Improving a minibinder against a UXT-like protein

The starting design is a 67-residue minibinder that meets its target, a UXT-like protein from Spirurina, with two helices and a strand. The first helix rests on the target's stretch from C86 to I89. The second faces hydrophobic side chains and arginines, while the strand pairs with the target's backbone around F90 and E92. Every structure and outcome described here is a computational prediction, with nothing measured.

Target sequence: MNRSPDECEKYRRFVSERLEVDLADVMKRLNAIVEEIRDYEVLQLAISKIKAAGVKESLETQVNIGRDIFCEAVIAKSDRVIVKLCADIFAELTLDRAEVFIEQRIKLLNLRACLLEKEAHSIRARIHLVLSSLEQLTALH

Starting binder: SREEKIEELMKEIIEVIKRYYPDNPEEAEEEIEDMRDFLKPVEESGEPVRIRIIFLGDGEHLEIDIN

Folding the sequences together gives this model.
Amino acid sequence: MNRSPDECEKYRRFVSERLEVDLADVMKRLNAIVEEIRDYEVLQLAISKIKAAGVKESLETQVNIGRDIFCEAVIAKSDRVIVKLCADIFAELTLDRAEVFIEQRIKLLNLRACLLEKEAHSIRARIHLVLSSLEQLTALH
Amino acid sequence: SREEKIEELMKEIIEVIKRYYPDNPEEAEEEIEDMRDFLKPVEESGEPVRIRIIFLGDGEHLEIDIN
Repeated sequence: MNRSPDECEKYRRFVSERLEVDLADVMKRLNAIVEEIRDYEVLQLAISKIKAAGVKESLETQVNIGRDIFCEAVIAKSDRVIVKLCADIFAELTLDRAEVFIEQRIKLLNLRACLLEKEAHSIRARIHLVLSSLEQLTALH
Repeated sequence: SREEKIEELMKEIIEVIKRYYPDNPEEAEEEIEDMRDFLKPVEESGEPVRIRIIFLGDGEHLEIDIN
């Protein structure tokens, strides 16, 4: 029995002020990546539809080309699409080049998501360990 | 040359990314590496491609044709 109520409160504050804040940040970054992947998947589907429809016809479509960014794409015999590369950088690419970029970008984003999920799991395990230790101390009292 | 145009493009991209993440150099470096990975197959393909970079952050546009 080596822990006082003041020491228990210090550990509770470490959990709430450090570990839970770190977890929230990791989860926020993970959610942003998941949304970015969803936006690329929507664009990927749009490109597939354009290719299936035969790009020789005039088409108007609105495509989400990034997080919270919408760009009306006028596909009037066009074989090009605007794609967000990163940050504030957008590129007009051919449909084939855009498909290659999107596939590679989704793979990279999935890898980043996997790493963030492992980080979140590690933080959760640490929170569980600290809280379990506190519960054991409380039960002894 | 094609190599020179790609190097010019990459220099511009690096400057934009660094301005976008001024307080997060690790995040900037990750995005820079992603752009290198994007441009590598463009450089290696040898086929003409048209890439237009549209920098929306301050209203600037940069168009680079890779031929």

Each round makes replacements in the binder and compares the result with the current lead, the best design so far.

Problem: Binder F38, in the second helix, nestles against target L85, L93 and F101. Does F38V leave predicted binding better or worse?

Solution: Worse, so the starting design stays. The variant has no reliable docked position. Valine is probably too small to fill this hydrophobic patch as the ring does.

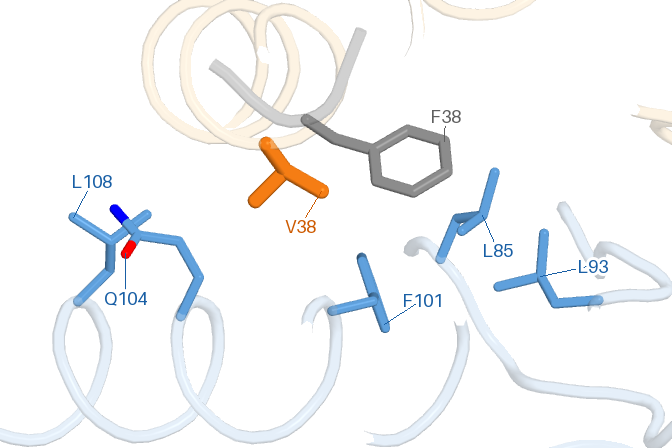
F38V is shown near target L85, L93 and F101, with the old side chain gray, the new one orange and target residues blue. Each close-up shows one of several predicted models, with close polar atoms joined by dashes; the text counts only contacts that most of the models share.

Problem: Binder D34, also in the second helix, forms salt bridges with target R105 and R112. Is the D34F variant predicted to bind more strongly?

Solution: Yes, it appears to, and it becomes the current lead. F34 lies against target F101, Q104, R105 and L108. Covering this partly nonpolar surface seems to outweigh losing the salt bridges and some packing by binder I17, I51 and R52.

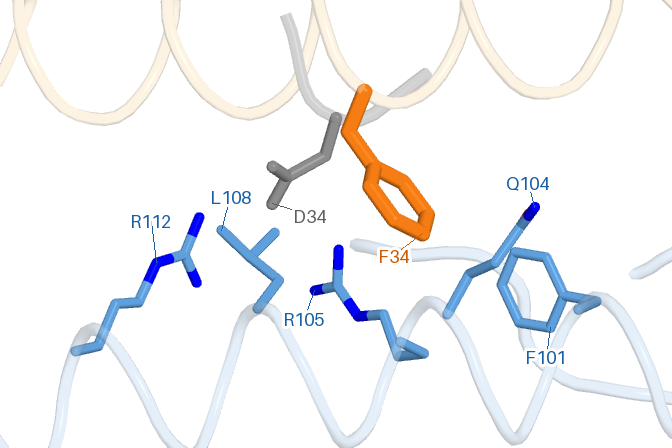
D34F is shown with target F101, Q104, R105, L108 and R112.

Problem: Binder L56, in a loop, only grazes target D88 in the current lead. Would L56M strengthen the modelled grip?

Solution: No, it stays roughly where it was, and L56 is kept. Methionine settles against target D88, but a nonpolar chain probably gains little beside a charged residue.

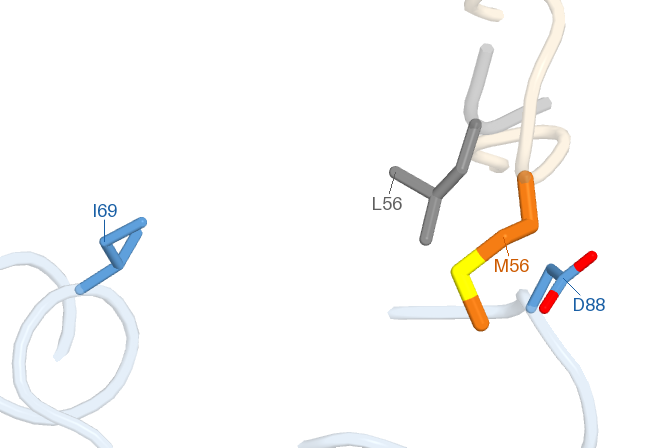
L56M is shown with target I69 and D88.

Problem: Binder M35 rests on target L85 and C86, while the strand's R52 brushes target I82 and F90. What consequence do M35S and R52Y together have for predicted binding?

Solution: Essentially none, so neither is kept. S35 scarcely reaches target C86. Y52 packs against target F90, pairs with its backbone and hydrogen-bonds to target E92, while binder L56 meets target D88. These gains may offset the lost methionine packing.

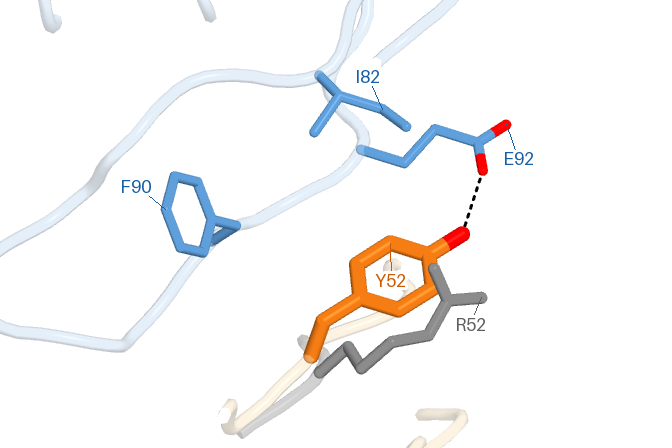
R52Y is shown with target I82, F90 and E92.

Problem: Binder F34 covers target F101, Q104, R105 and L108, loop residue E47 forms a salt bridge with target R97, and R52 skims target I82 and F90. How would you summarise the effect of F34A, E47N and R52E?

Solution: Reduced predicted binding, so the current lead stands. A34 only grazes target L108, and N47 holds no steady contact. E52 makes a backbone hydrogen bond with target E92 but brings like charges together. Any of these changes could contribute.

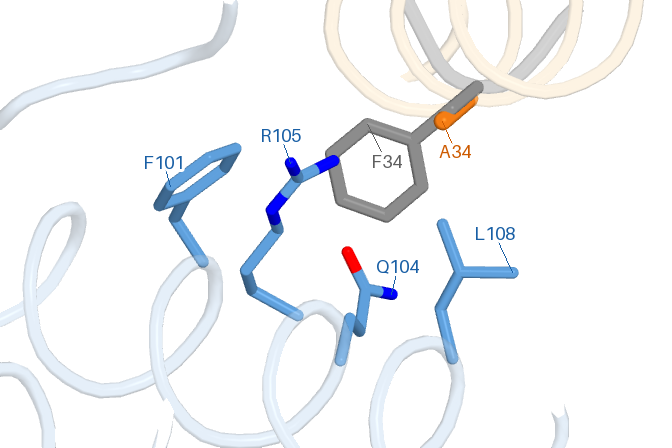
F34A is shown with target F101, Q104, R105 and L108.

Problem: Binder I17, in the first helix, touches target C86, F34 covers the patch around target L108, and E47 pairs with target R97. Do I17L, F34N and E47W together raise predicted affinity?

Solution: No, they reduce it greatly and are dropped. No dependable complex emerges. Losing both the ring and the salt bridge is a plausible cause, though the replacements cannot be judged separately.

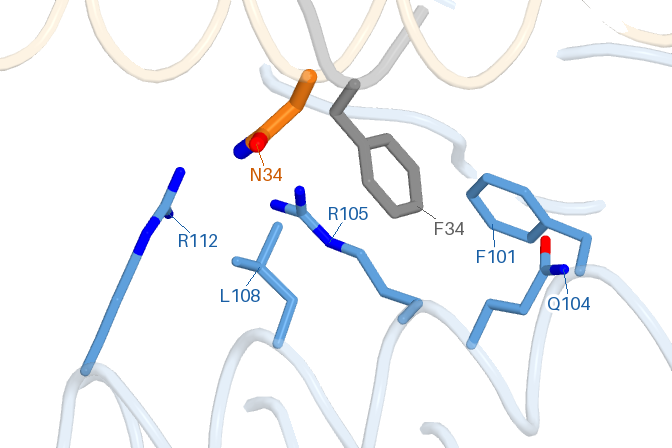
F34N is shown with target F101, Q104, R105, L108 and R112.

Problem: Binder E30 forms a salt bridge with target R112, E31 with target R105 and R112, and E47 with target R97. Do E30F, E31T and E47N leave modelled binding better or worse?

Solution: Far worse, and the current lead is unchanged. The model cannot place this variant with confidence. Each replacement removes an acid facing an arginine, suggesting that these charge pairs matter collectively.

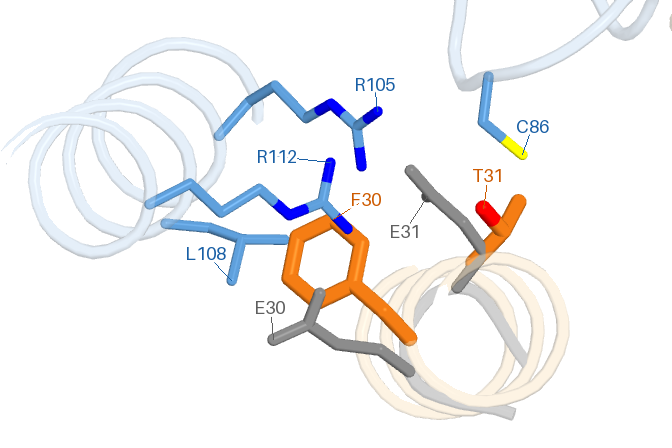
E30F and E31T, laid onto the earlier design's pose, are shown with target C86, R105, L108 and R112.

Problem: Binder F34 lies on target F101, Q104, R105 and L108, while R52 hardly reaches target I82 and F90. Is the variant with F34H and R52T predicted to bind more strongly?

Solution: Yes, and both replacements enter the current lead. H34 keeps the same neighbours, and T52 pairs with the backbone of target F90. Binder M35 gains contact with target F101, and L56 with target D88. Histidine preserves a flat ring and threonine suits strands, but neither can claim the gain alone.

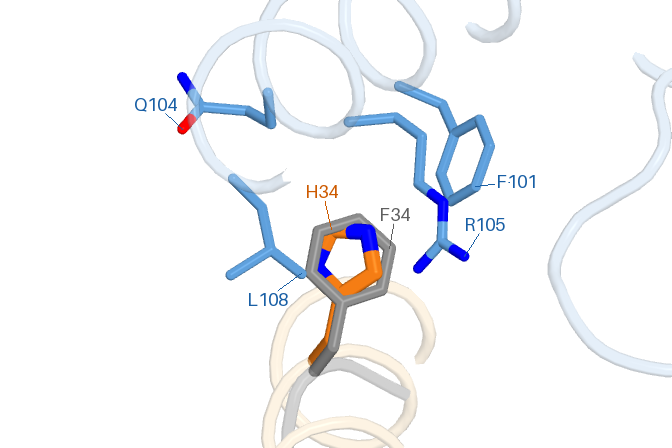
F34H is shown with target F101, Q104, R105 and L108.

Problem: Binder loop residue N24 has no lasting target contact, E31 pairs with target R105 and R112, and H34 covers the patch around target L108. Would N24D, E31D and H34F strengthen the predicted grip?

Solution: No, they weaken it and are discarded. D24 remains uninvolved, D31 keeps the salt bridges and F34 has the same partners as histidine. Binder M35 loses target F101, but the contacts otherwise explain little.

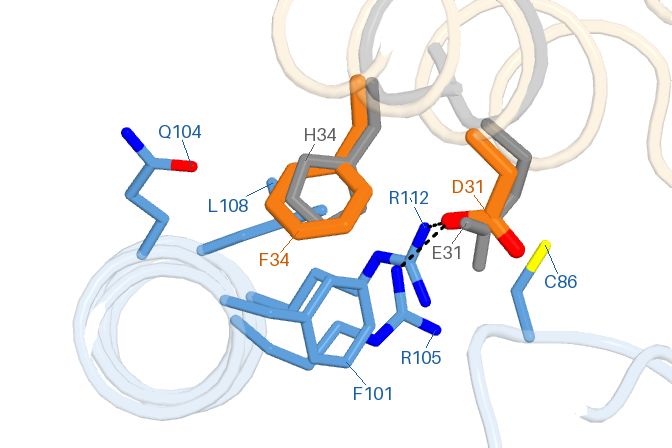
H34F and E31D are shown with target C86, F101, Q104, R105, L108 and R112.

Problem: Binder Y20, in the first helix, leans on target A87 and D88, while N24 makes no steady contact. What consequence do Y20F and N24D have for computed binding?

Solution: Little or none, so the current lead stays. F20 touches the same residues and D24 finds no partner. The tyrosine hydroxyl seems dispensable.

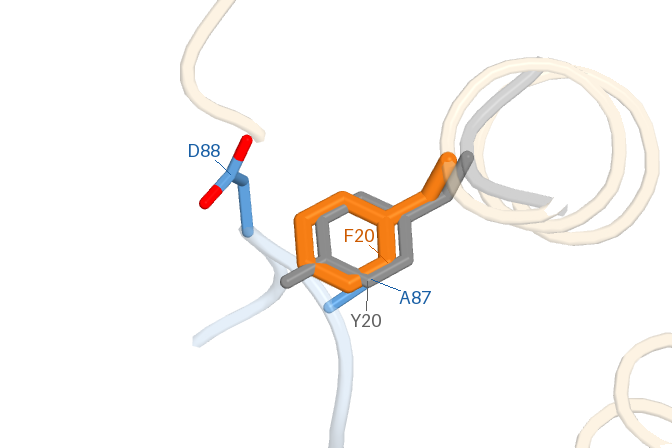
Y20F is shown with target A87 and D88.

Problem: Binder V16 in the first helix and I53 in the strand both press on target I89. How would you summarise the effect of V16M with I53S?

Solution: Reduced modelled binding, and neither is retained. M16 still meets target I89, but S53 merely brushes target D88, which binder L56 no longer packs against. Small, polar serine probably leaves target I89 less well enclosed, although methionine may contribute too.

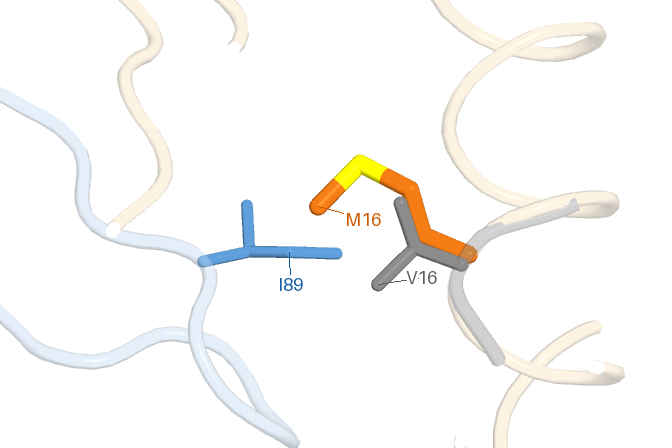
V16M is shown with target I89.

Problem: Binder E31 forms salt bridges with target R105 and R112, and the strand's I51 rests on target A91. Are E31R and I51H together predicted to improve affinity?

Solution: No, predicted affinity falls sharply, and both are dropped. No trustworthy pose is found. An arginine facing the target's arginines should be repelled, and histidine may also disturb the strand's nonpolar packing.

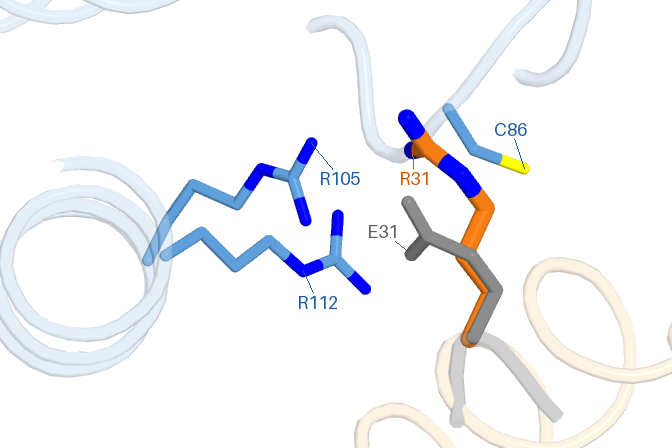
E31R is shown with target C86, R105 and R112.

Problem: Binder E30 touches target L108 and forms a salt bridge with target R112. Does E30Q leave predicted binding better or worse?

Solution: Neither, as binding looks about equal, and E30 stays. Q30 hydrogen-bonds to target R112, while binder Y20 and L56 lose packing on target D88, and V49 on target L93. A neutral polar partner apparently suffices here, perhaps because binder E31 remains charged.

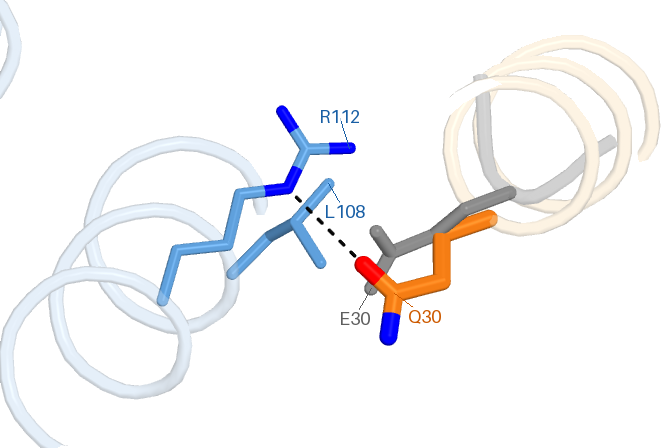
E30Q is shown with target L108 and R112.

Problem: Binder I13, in the first helix, sits against target I89. Is the I13F variant predicted to bind more strongly?

Solution: No, it appears to bind more weakly, so isoleucine stays. F13 reaches target C86 as well as I89, but binder M35 loses target C86 and F101. The bulkier ring may crowd out existing packing.

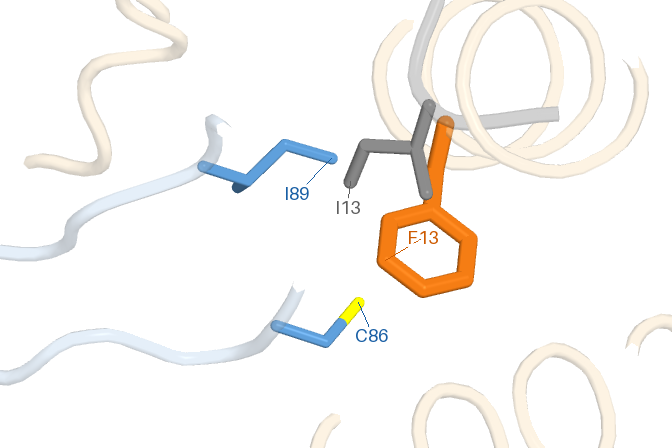
I13F is shown with target C86 and I89.

Problem: Binder I54, in the strand, pairs with the backbone of target D88 and packs against target F90. Would I54L strengthen the modelled grip?

Solution: No, it stays about level, and I54 is kept. Leucine preserves both interactions, as might be expected from a similarly sized hydrophobic residue with the same backbone groups.

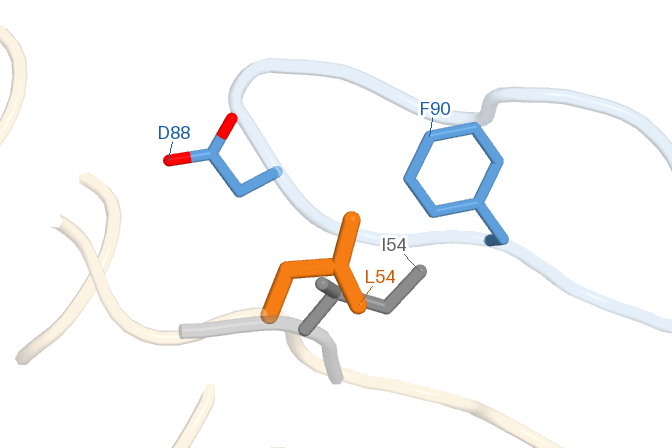
I54L is shown with target D88 and F90.

Problem: Binder E47 lies against target R97 in a salt bridge, and I51 touches target A91. What consequence do E47R and I51V have for predicted binding?

Solution: It becomes weaker, so the current lead holds. R47 has no steady partner, and V51 only skims target R80 and E92. The strand seems to slip, with binder T52 replacing R50 as the backbone partner of target E92. R50 now sits near the like-charged target R80, while binder P48 loses target R80 and V49 loses target L93. Charge reversal, reduced bulk or both could be responsible.

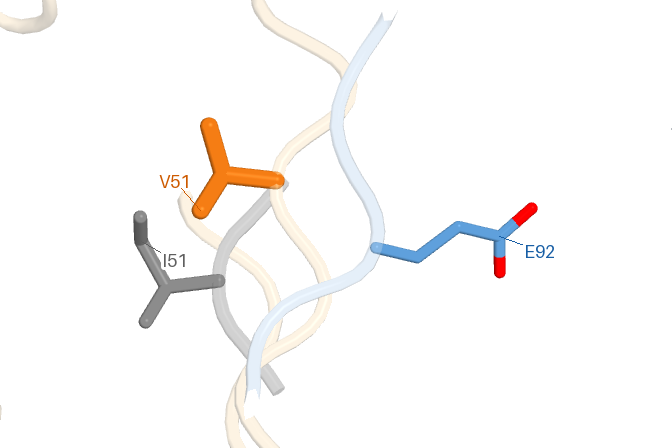
I51V is shown with target E92, with the old binder laid onto the new pose.

Problem: Binder E12, in the first helix, has no steady contact. In the second, E27 grazes target R29 and R112, and E31 pairs with target R105 and R112. How would you summarise the effect of E12T, E27T and E31D?

Solution: Enhanced predicted binding, and all are carried forward. T12 stays uninvolved, T27 rests on target R112, and D31 keeps the salt bridges while touching target C86. Binder H34 gains a hydrogen bond to target R105 but loses target Q104, and E30 loses target L108. Shorter side chains may fit the arginines more snugly, though E31D also appeared in a weaker variant and cannot take the credit alone.

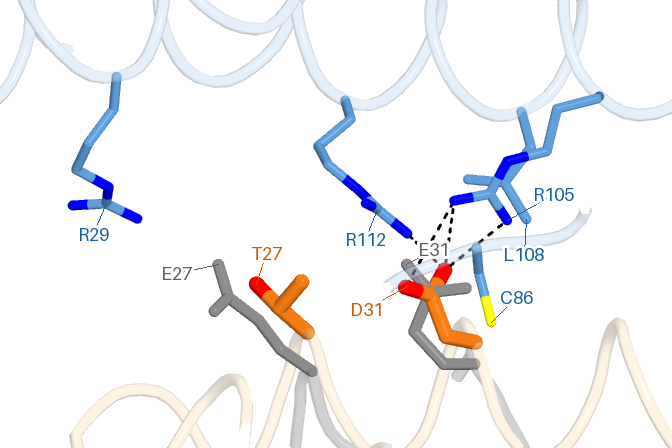
E31D and E27T are shown with target R29, C86, R105, L108 and R112.

This last design is the best overall. It carries E12T, E27T, E31D, D34H and R52T, has a confidently modelled interface, and is predicted to bind far better than the start.

Final binder: SREEKIEELMKTIIEVIKRYYPDNPETAEEDIEHMRDFLKPVEESGEPVRITIIFLGDGEHLEIDIN

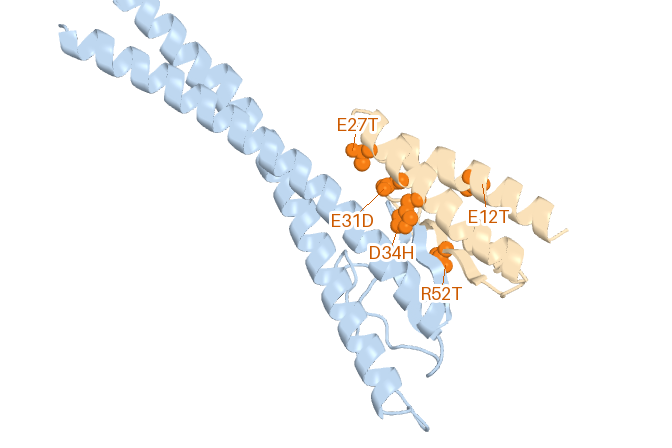
The final complex shows the target in pale blue and the binder in pale orange, with side chains that differ from the start as orange spheres.

For this target, the predictions favor a large hydrophobic side chain at binder position 38, against target L85, L93 and F101, and a flat ring at 34, against target F101, R105 and L108. They favor acids at 31, facing target R105 and R112, and at 47, facing target R97, although both were changed only alongside other positions. Position 30 accepts glutamate or glutamine.

The favored design also surrounds target I89 with aliphatic residues at binder positions 13, 16 and 53. Its strand pairs through R50, T52 and I54 with the backbone of target E92, F90 and D88, while I51 rests on target A91. Similar side chains seem interchangeable at 20, 54 and 56. The predictions argue against shrinking 38 or placing a bulky ring at 13. Less directly, they discourage losing the ring at 34, putting serine at 53, and removing or reversing the negative charges that face the target's arginines at 31 and 47.